The target is a DUF5348 domain-containing protein from Flavobacteriales, possibly a single domain of it: MAELKFKEGDKVVMHSCYEAELEEYKGKIWICIEDSFTAKWGEECVFLEGFSGCFDCKYLTLVKL

The starting design is an antibody Fv: VH: QVQLQQPGSELVRPGASVKLSCKASGYTFTWSDVHWVKQRPGQGLEWIGNIFPAYSITNYNEKFKRKATLTVDTSSNTAYMELSSLTSEDSAVYFCTVEAREYWGQGTSVTVSS VL: DVVMTQTPLSLPVSLGDQASISCRSSQSYLNSNGDNLVHWYLQKPGQSPKLLIYKVSNLDSGVPDRFSGSGSGTDFTLKISRVEAEDLGVYFCSQDFGSLITFGGGTKLEIK

The predicted pose of the binder on its target:
Amino acid sequence: MAELKFKEGDKVVMHSCYEAELEEYKGKIWICIEDSFTAKWGEECVFLEGFSGCFDCKYLTLVKL
Amino acid sequence: QVQLQQPGSELVRPGASVKLSCKASGYTFTWSDVHWVKQRPGQGLEWIGNIFPAYSITNYNEKFKRKATLTVDTSSNTAYMELSSLTSEDSAVYFCTVEAREYWGQGTSVTVSS
Amino acid sequence: DVVMTQTPLSLPVSLGDQASISCRSSQSYLNSNGDNLVHWYLQKPGQSPKLLIYKVSNLDSGVPDRFSGSGSGTDFTLKISRVEAEDLGVYFCSQDFGSLITFGGGTKLEIK
């Protein structure tokens, strides 16, 4: 599986997780506020503008124009 | 109102394939994962997998990776699950469910007749 | 493999009794918000499952307040303060583990 990494300013949408199905999050375009990073246990995480805490990049995909 | 329409039943022969449909309405189909769940008679529920319609991103329970194939047709707001190489173990009711399992289809009863 | 274990398998009650159903996860999991994604459903014969409680303790719309959920870590409980006839059926728990969903084996709530 390709590992997803994101950069500051990337526009992403959530998928394949509980949060992605919530009314307030489904279809929402998020902005990465800094480059993604590898957390202590190996997961790739990123901070999203307006989301509390970091989010697992595995459940994010770039918005295609 | 969110609605998920599934055919009531399918009678199929061992070794064949069947493609089950789940036609959605009343919510934004494109951005909401569709899940599929199996229930054998008198048994519990098993999660098969899901699909994110916008980009056809799929996740499968490892048990079903070689059994089920999930697809969508966003122009008709319909999700599909194809079950291959059918055996009697595949005889079950198959549900689709959306919106964090708030809404469920009525289920399709698949009978594999030997 | 992640397993959700429900107990009891069958729970005979009289109407008006309190009922308690346990669900144990083989591993602890919290999402990005720090939530346990454990949910409860009721399935009546010939029907689809109906969501009752999401994220451990939140009642779904229209669910009577005699239902309650609690727990954390690996241990979760559904309680019914006074069982009514409409509450009879099979109860399932589930947990989301990222993209994966695992259901418990079910608990049949039935009349003694």
């Amino acid at each position: 599986m390709a590992e997803l990494k994101f950069k500051e300013g990337d526009k992403v949408v959530m998928h394949s997780c509980y949060e992605a199905e919530l009314e307030e999050y489904k279809g929402k375009i998020w902005i990465c506020i800094e480059d993604s990073f590898t957390a202590k246990w190996g997961e790739e995480c990123v901070f999203l503008e307006g989301f509390s805490g970091c989010f697992d990049c595995k459940y994010l995909t770039l918005v295609k124009l | 109102q969110v609605q998920l329409q599934q055919p009531g039943s399918e009678l199929v022969r061992p070794g064949a394939s069947v493609k089950l449909s789940c036609k959605a309405s009343g919510y934004t189909f494109t951005w909401s994962d569709v899940h599929w769940v199996k229930q054998r008679p008198g048994q519990g529920l098993e999660w098969i997998g899901n699909i994110f319609p916008a980009y056809s991103i799929t996740n499968y329970n490892e048990k079903f990776k070689r059994k089920a194939t999930l697809t969508v047709d966003t122009s008709s707001n319909t999700a599909y699950m194809e079950l291959s190489s059918l055996t009697s173990e595949d005889s079950a009711v198959y549900f689709c469910t959306v919106e964090a399992r708030e809404y469920w289809g009525q289920g399709t009863s698949v009978t594999v007749s030997s | 493999d992640v397993v959700m274990t429900q107990t009891p398998l069958s729970l005979p009650v009289s109407l008006g009794d309190q009922a308690s159903i346990s669900c144990r996860s083989s591993q602890s999991y919290l999402n990005s918000n720090g939530d346990n994604l454990v949910h409860w459903y009721l399935q009546k014969p010939g029907q689809s499952p109906k969501l009752l409680i999401y994220k451990v303790s939140n009642l779904d719309s229209g669910v009577p307040d005699r239902f309650s959920g609690s727990g954390s870590g690996t241990d979760f409980t559904l309680k019914i303060s006074r069982v009514e006839a409409e509450d009879l059926g099979v109860y399932f728990c589930s947990q989301d583990f990222g993209s994966l969903i695992t259901f418990g084996g079910g608990t049949k709530l039935e009349i003694k």

Every structure and outcome here is a model's prediction, untested by experiment. Numbering runs sequentially along each chain. Binder residues are marked HC or LC, for heavy or light chain, and unmarked residues are the target's.

The Fv sits over a short target helix and the neighbouring loops and strands. On the helix, Glu21 meets HC Asp33, His35, Ala100 and Arg101, while Tyr18 rests against HC Ala100 and LC Leu37, His39, Lys55 and Asp96. Alongside, HC Trp31, Phe52, Tyr55 and Ile57 cover a patch that includes the target's Val13, His15 and Thr61.

Would you expect HC F52V/LC N31R to help this binder engage the target? No, it should hinder engagement. In CDR-L1, LC Arg31 trades a hydrogen bond and packing with Glu19 for a salt bridge. In CDR-H2, HC Val52 keeps His15 but cannot reach Val13 as phenylalanine does, and HC Tyr55 loses its hydrogen bond to the Lys64 backbone. The new charge pair may not repay the disturbed packing.

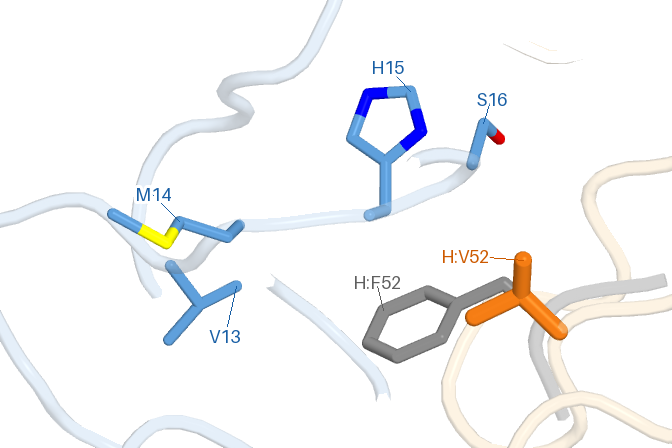
HC F52V beside the target's Val13, His15 and Ser16, with the old side chain gray, the new one orange and the target blue. Throughout, dashed lines are the polar contacts of just the one model drawn; the description keeps to bonds found in a majority of the models.

HC N50R/R101L: keep or toss? Toss; predicted binding worsens sharply, and no reliable pose emerges. HC Asn50 only grazes Ser16, so arginine may not fit there, while leucine cannot reproduce the salt bridge from HC Arg101 to Glu21.

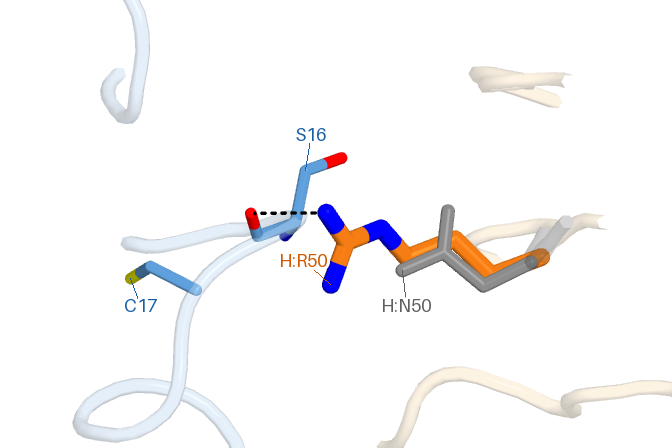
HC N50R near the target's Ser16 and Cys17.

Does HC A100V/LC L37H reduce predicted binding? Yes, severely, and the model cannot place the mutant with confidence. Both original residues lie against Tyr18, and HC Ala100 also hydrogen-bonds to Glu21 through its backbone. A branched valine could crowd this spot, or a polar histidine could suit the ring less well than leucine.

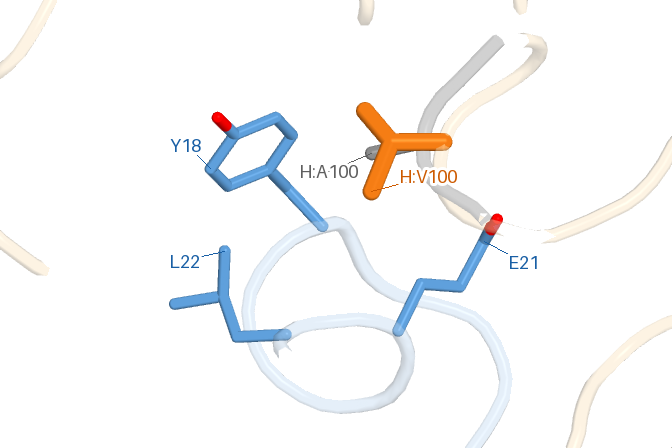
HC A100V with the target's Tyr18, Glu21 and Leu22.

Should HC H35Y/F52H help engagement? No, it should hinder it greatly, and the pose becomes uncertain. HC His35 hydrogen-bonds to Glu21, and tyrosine may be too long to do the same. Histidine at HC 52 offers Val13 and His15 a smaller, more polar ring than phenylalanine.

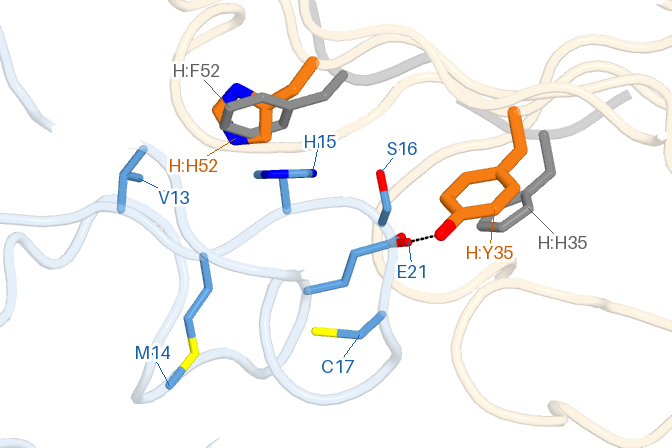
HC F52H and H35Y with the target's Val13, His15, Ser16 and Glu21.

LC H39R/K55A: keep or toss? Toss; computed binding is far worse, with no dependable pose. Both original side chains pack against Tyr18. Alanine removes most of one and arginine lengthens the other, which probably spoils the seat for the ring.

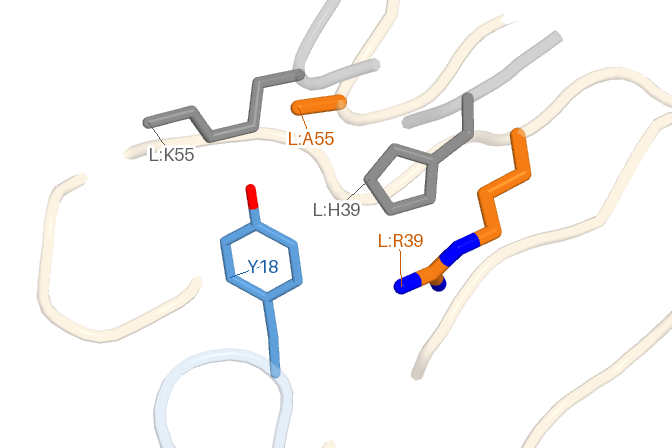
LC H39R and K55A around the target's Tyr18.

Does HC Y55W/LC S99L reduce predicted binding? Yes, by a wide margin, leaving the docking unresolved. HC Tyr55 lies on Thr61 and Lys64 and hydrogen-bonds to the Lys64 backbone, while LC Ser99 sits against Ser16. Both substitutions add bulk and remove a hydroxyl, and either could be responsible.

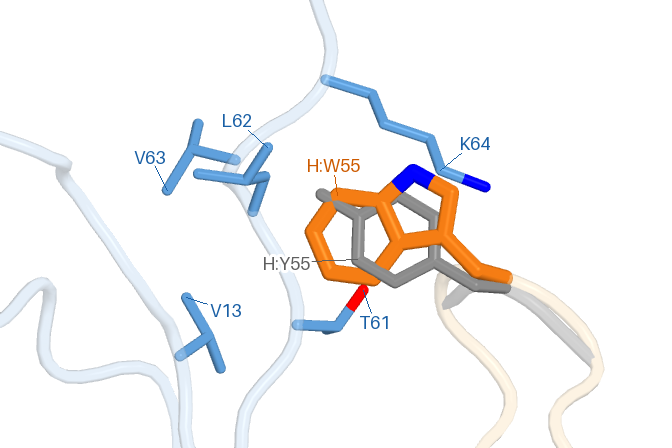
HC Y55W near the target's Val13, Thr61 and Lys64.

Would you expect HC D33Q/E99F to help? Yes, it should, and this mutant becomes the incumbent. HC Asp33 in CDR-H1 sits near Glu21, and HC Glu99 in CDR-H3 near Glu23, acid against acid. HC Gln33 keeps the hydrogen bond to the Ser16 backbone and adds one to Glu21. HC Phe99 gives up a salt bridge with Lys26 but still packs against it. Relief of charge repulsion is the likely benefit, though we cannot apportion it.

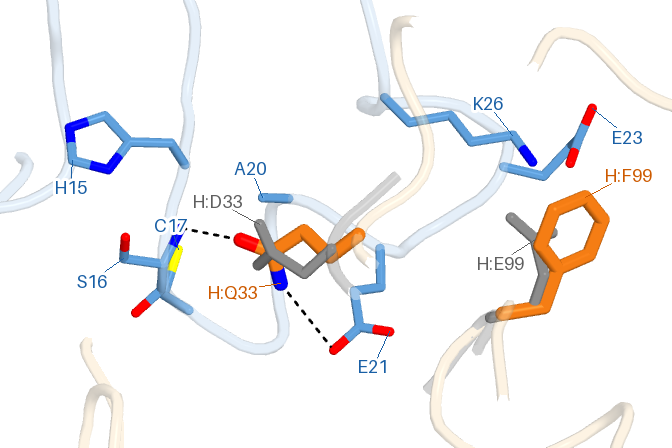
HC D33Q and E99F with the target's Ser16, Glu21, Glu23 and Lys26.

HC Y55D/R101V: keep or toss? Toss; predicted binding falls steeply, and no convincing pose is found. Aspartate lacks the ring that HC Tyr55 lays on Thr61 and Lys64, and valine, like leucine earlier, removes the salt bridge from HC 101 to Glu21.

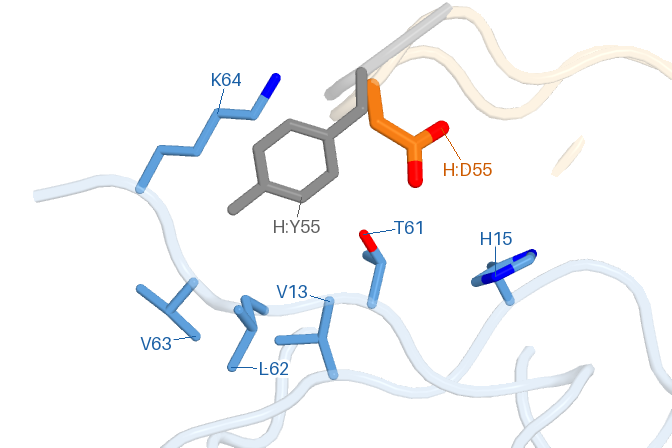
HC Y55D, laid onto the incumbent's pose, near the target's Thr61 and Lys64.

Does LC S32Y/Y54R reduce predicted binding? No, it increases it, and both substitutions join the incumbent. Serine at LC 32 makes only glancing contact, whereas tyrosine reaches Glu19 and Phe51 and packs on both. HC Gln33 also gains a hydrogen bond to the Cys17 backbone. Framework position LC 54 just brushes Tyr18 either way, so the new ring is the more visible explanation, although arginine may also suit this acidic surface.

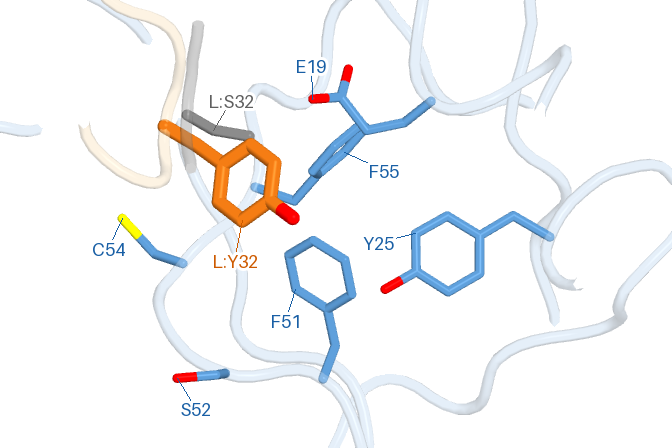
LC S32Y with the target's Glu19, Tyr25 and Phe51.

Should LC Y32N/G98D help engagement? No, it is predicted to hinder it. In CDR-L3, LC Asp98 forms a salt bridge with Lys58 and a hydrogen bond with Tyr59, where glycine hardly touches the target. But LC Asn32 leaves Glu19 and Phe51 for Phe55, and LC Asp96 slips off Tyr18. The lost packing seems to outweigh the polar gains.

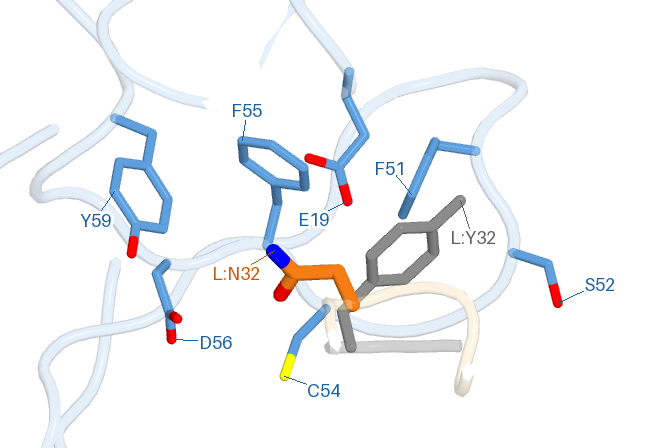
LC Y32N with the target's Glu19, Phe51 and Phe55.

HC I57M/F99W: keep or toss? Toss; modelled binding worsens. HC Met57 adds Thr61 to its His15 contact, and HC Trp99 adds Glu23 to Lys26. Yet the hydrogen bonds from HC Gln33 to Cys17 and from the LC Ser99 backbone to Tyr59 disappear. Touching more of the target need not mean fitting it better.

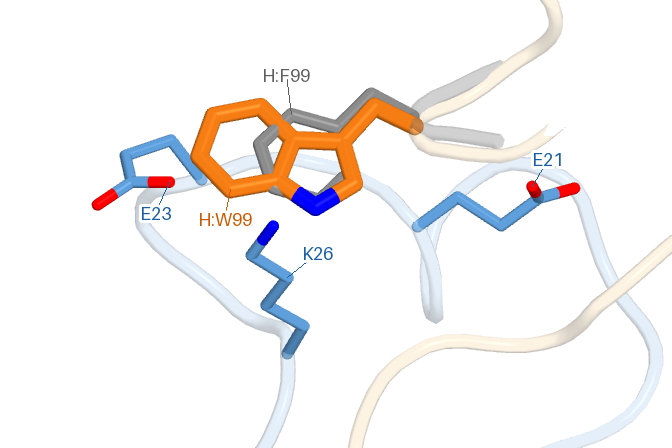
HC F99W with the target's Glu21, Glu23 and Lys26.

Does LC G98I/S99H reduce predicted binding? Yes, heavily. LC Ile98 only skims Lys58 and Tyr59. LC His99 packs on Tyr59 but gives up serine's contact with Ser16 and its backbone hydrogen bond to Tyr59. This loop may need small residues to lie close to the target.

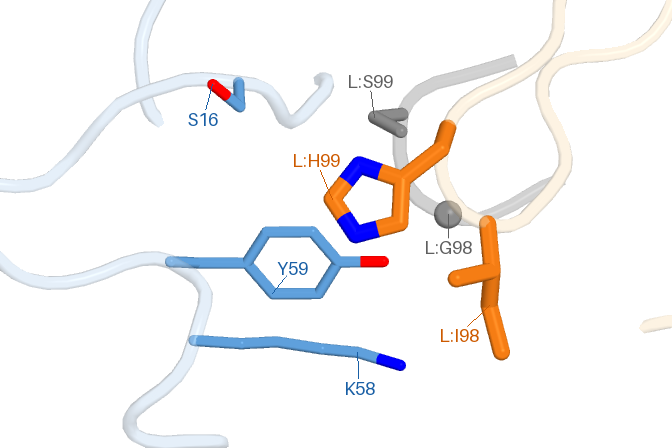
LC G98I and S99H with the target's Ser16, Lys58 and Tyr59.

Would you expect HC Q33N/LC G98W to help? No, it should hinder engagement. The shorter HC Asn33 keeps hydrogen bonds to Ser16 and Glu21 but misses Cys17. LC Trp98 packs on Asp56 and Tyr59, while LC Ser99 loses its bond to Tyr59. New hydrogen bonds also form elsewhere, so the contacts do not clearly explain the decline.

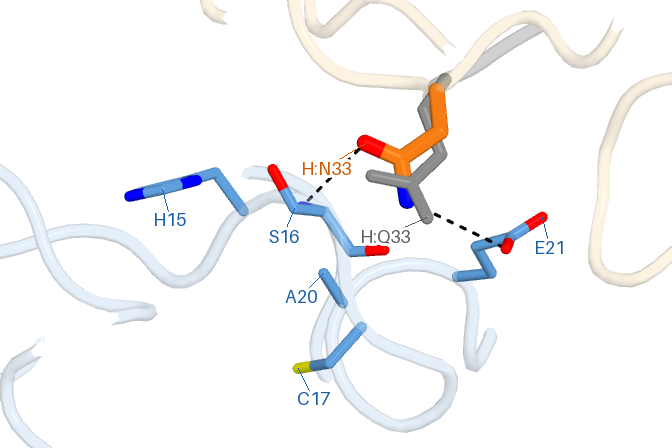
HC Q33N with the target's Ser16, Cys17 and Glu21.

HC I57L/LC D96R: keep or toss? Toss; predicted binding is much worse. HC Leu57 keeps His15 and adds Thr61, and LC Arg96 turns a like-charge encounter with Glu21 into a salt bridge. However, HC Gln33 loses its bonds to Cys17 and Glu21, and HC Ala100 comes off Tyr18. The long arginine plausibly disrupts an already occupied site.

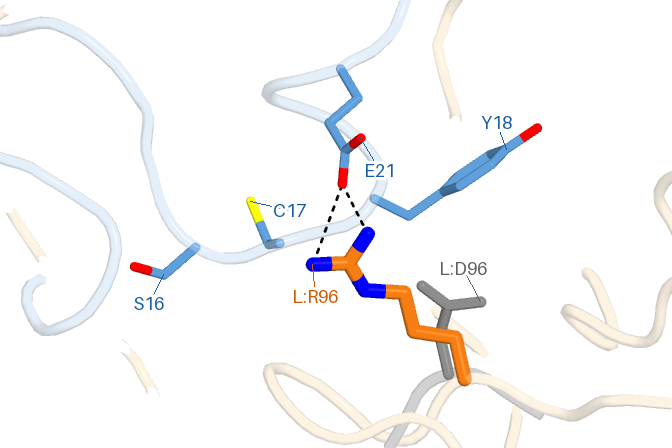
LC D96R with the target's Cys17, Tyr18 and Glu21.

Does HC P53A/F99N reduce predicted binding? No, it increases it, giving a new incumbent. HC Asn99 hydrogen-bonds to Lys26, where phenylalanine only packs, and does so without returning an acid to the vicinity of Glu23. LC Tyr32 gains a hydrogen bond to Tyr25, and LC Asp96 is no longer close to Glu21, though HC Gln33 loses its Glu21 bond. Neither residue at HC 53 makes steady target contact, but alanine could contribute by relaxing CDR-H2.

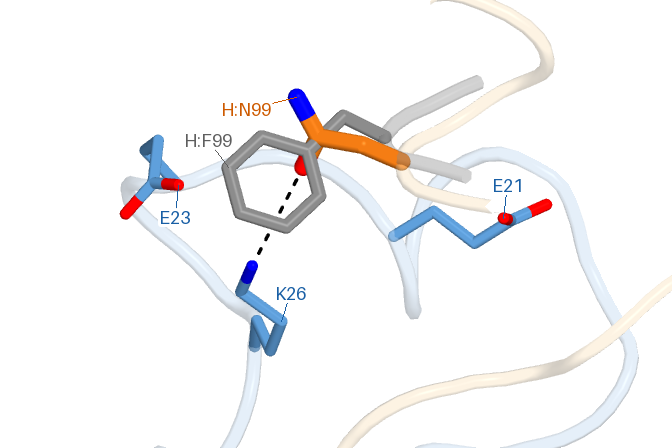
HC F99N with the target's Glu21, Glu23 and Lys26.

Should HC H35R/LC S99N help engagement? No, it is expected to hinder it. HC Arg35 replaces histidine's hydrogen bond to Glu21 with a salt bridge and bonds to the Ser16 backbone. LC Asn99 keeps Ser16 and adds packing and a backbone hydrogen bond with Tyr59. These contacts do not account for the result, though crowding is possible.

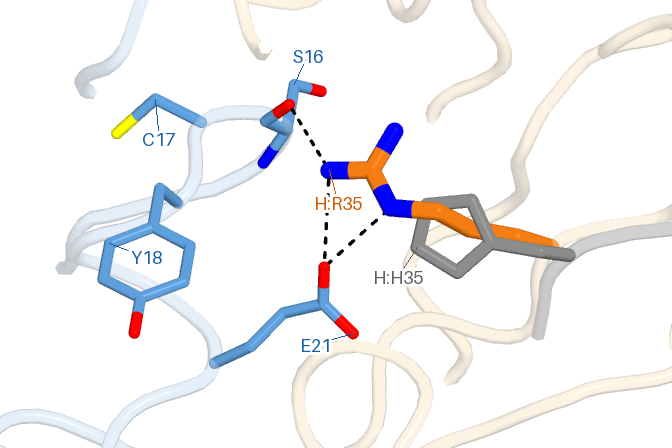
HC H35R with the target's Ser16, Tyr18 and Glu21.

The best design overall carries HC D33Q/P53A/E99N and LC S32Y/Y54R. It has a confidently modelled interface and is predicted to bind far better than the start: VH: QVQLQQPGSELVRPGASVKLSCKASGYTFTWSQVHWVKQRPGQGLEWIGNIFAAYSITNYNEKFKRKATLTVDTSSNTAYMELSSLTSEDSAVYFCTVNAREYWGQGTSVTVSS VL: DVVMTQTPLSLPVSLGDQASISCRSSQSYLNYNGDNLVHWYLQKPGQSPKLLIRKVSNLDSGVPDRFSGSGSGTDFTLKISRVEAEDLGVYFCSQDFGSLITFGGGTKLEIK

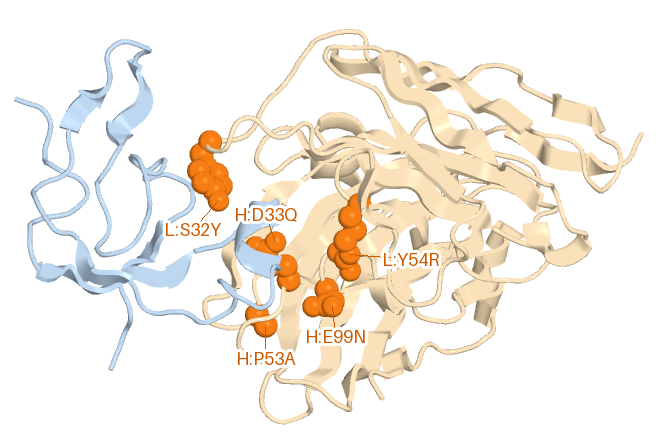
The final complex, with the target pale blue, the binder pale orange and side chains that differ from the start as orange spheres.

So what does this target want? Substitutions come in pairs here, so preferences at single positions are inferences. The predictions favor holding the target's Glu21 with HC His35, the HC Ala100 backbone and the HC Arg101 salt bridge, and keeping Tyr18 seated among HC Ala100 and LC Leu37, His39, Lys55 and Asp96. They favor the aromatic and hydrophobic cover of HC Trp31, Phe52, Tyr55 and Ile57 over Val13, His15, Thr61 and Lys64, plus a tyrosine at LC 32 to reach Glu19, Tyr25 and Phe51.

Near the target's Glu21 and Glu23, neutral amides fare best: glutamine at HC 33, bonded to the Ser16 backbone, and asparagine at HC 99, bonded to Lys26. The predictions argue against acids at those two positions, against enlarging LC Gly98 or Ser99, and against forcing more arginines in around Glu21, where a new salt bridge appears worth less than the existing fit.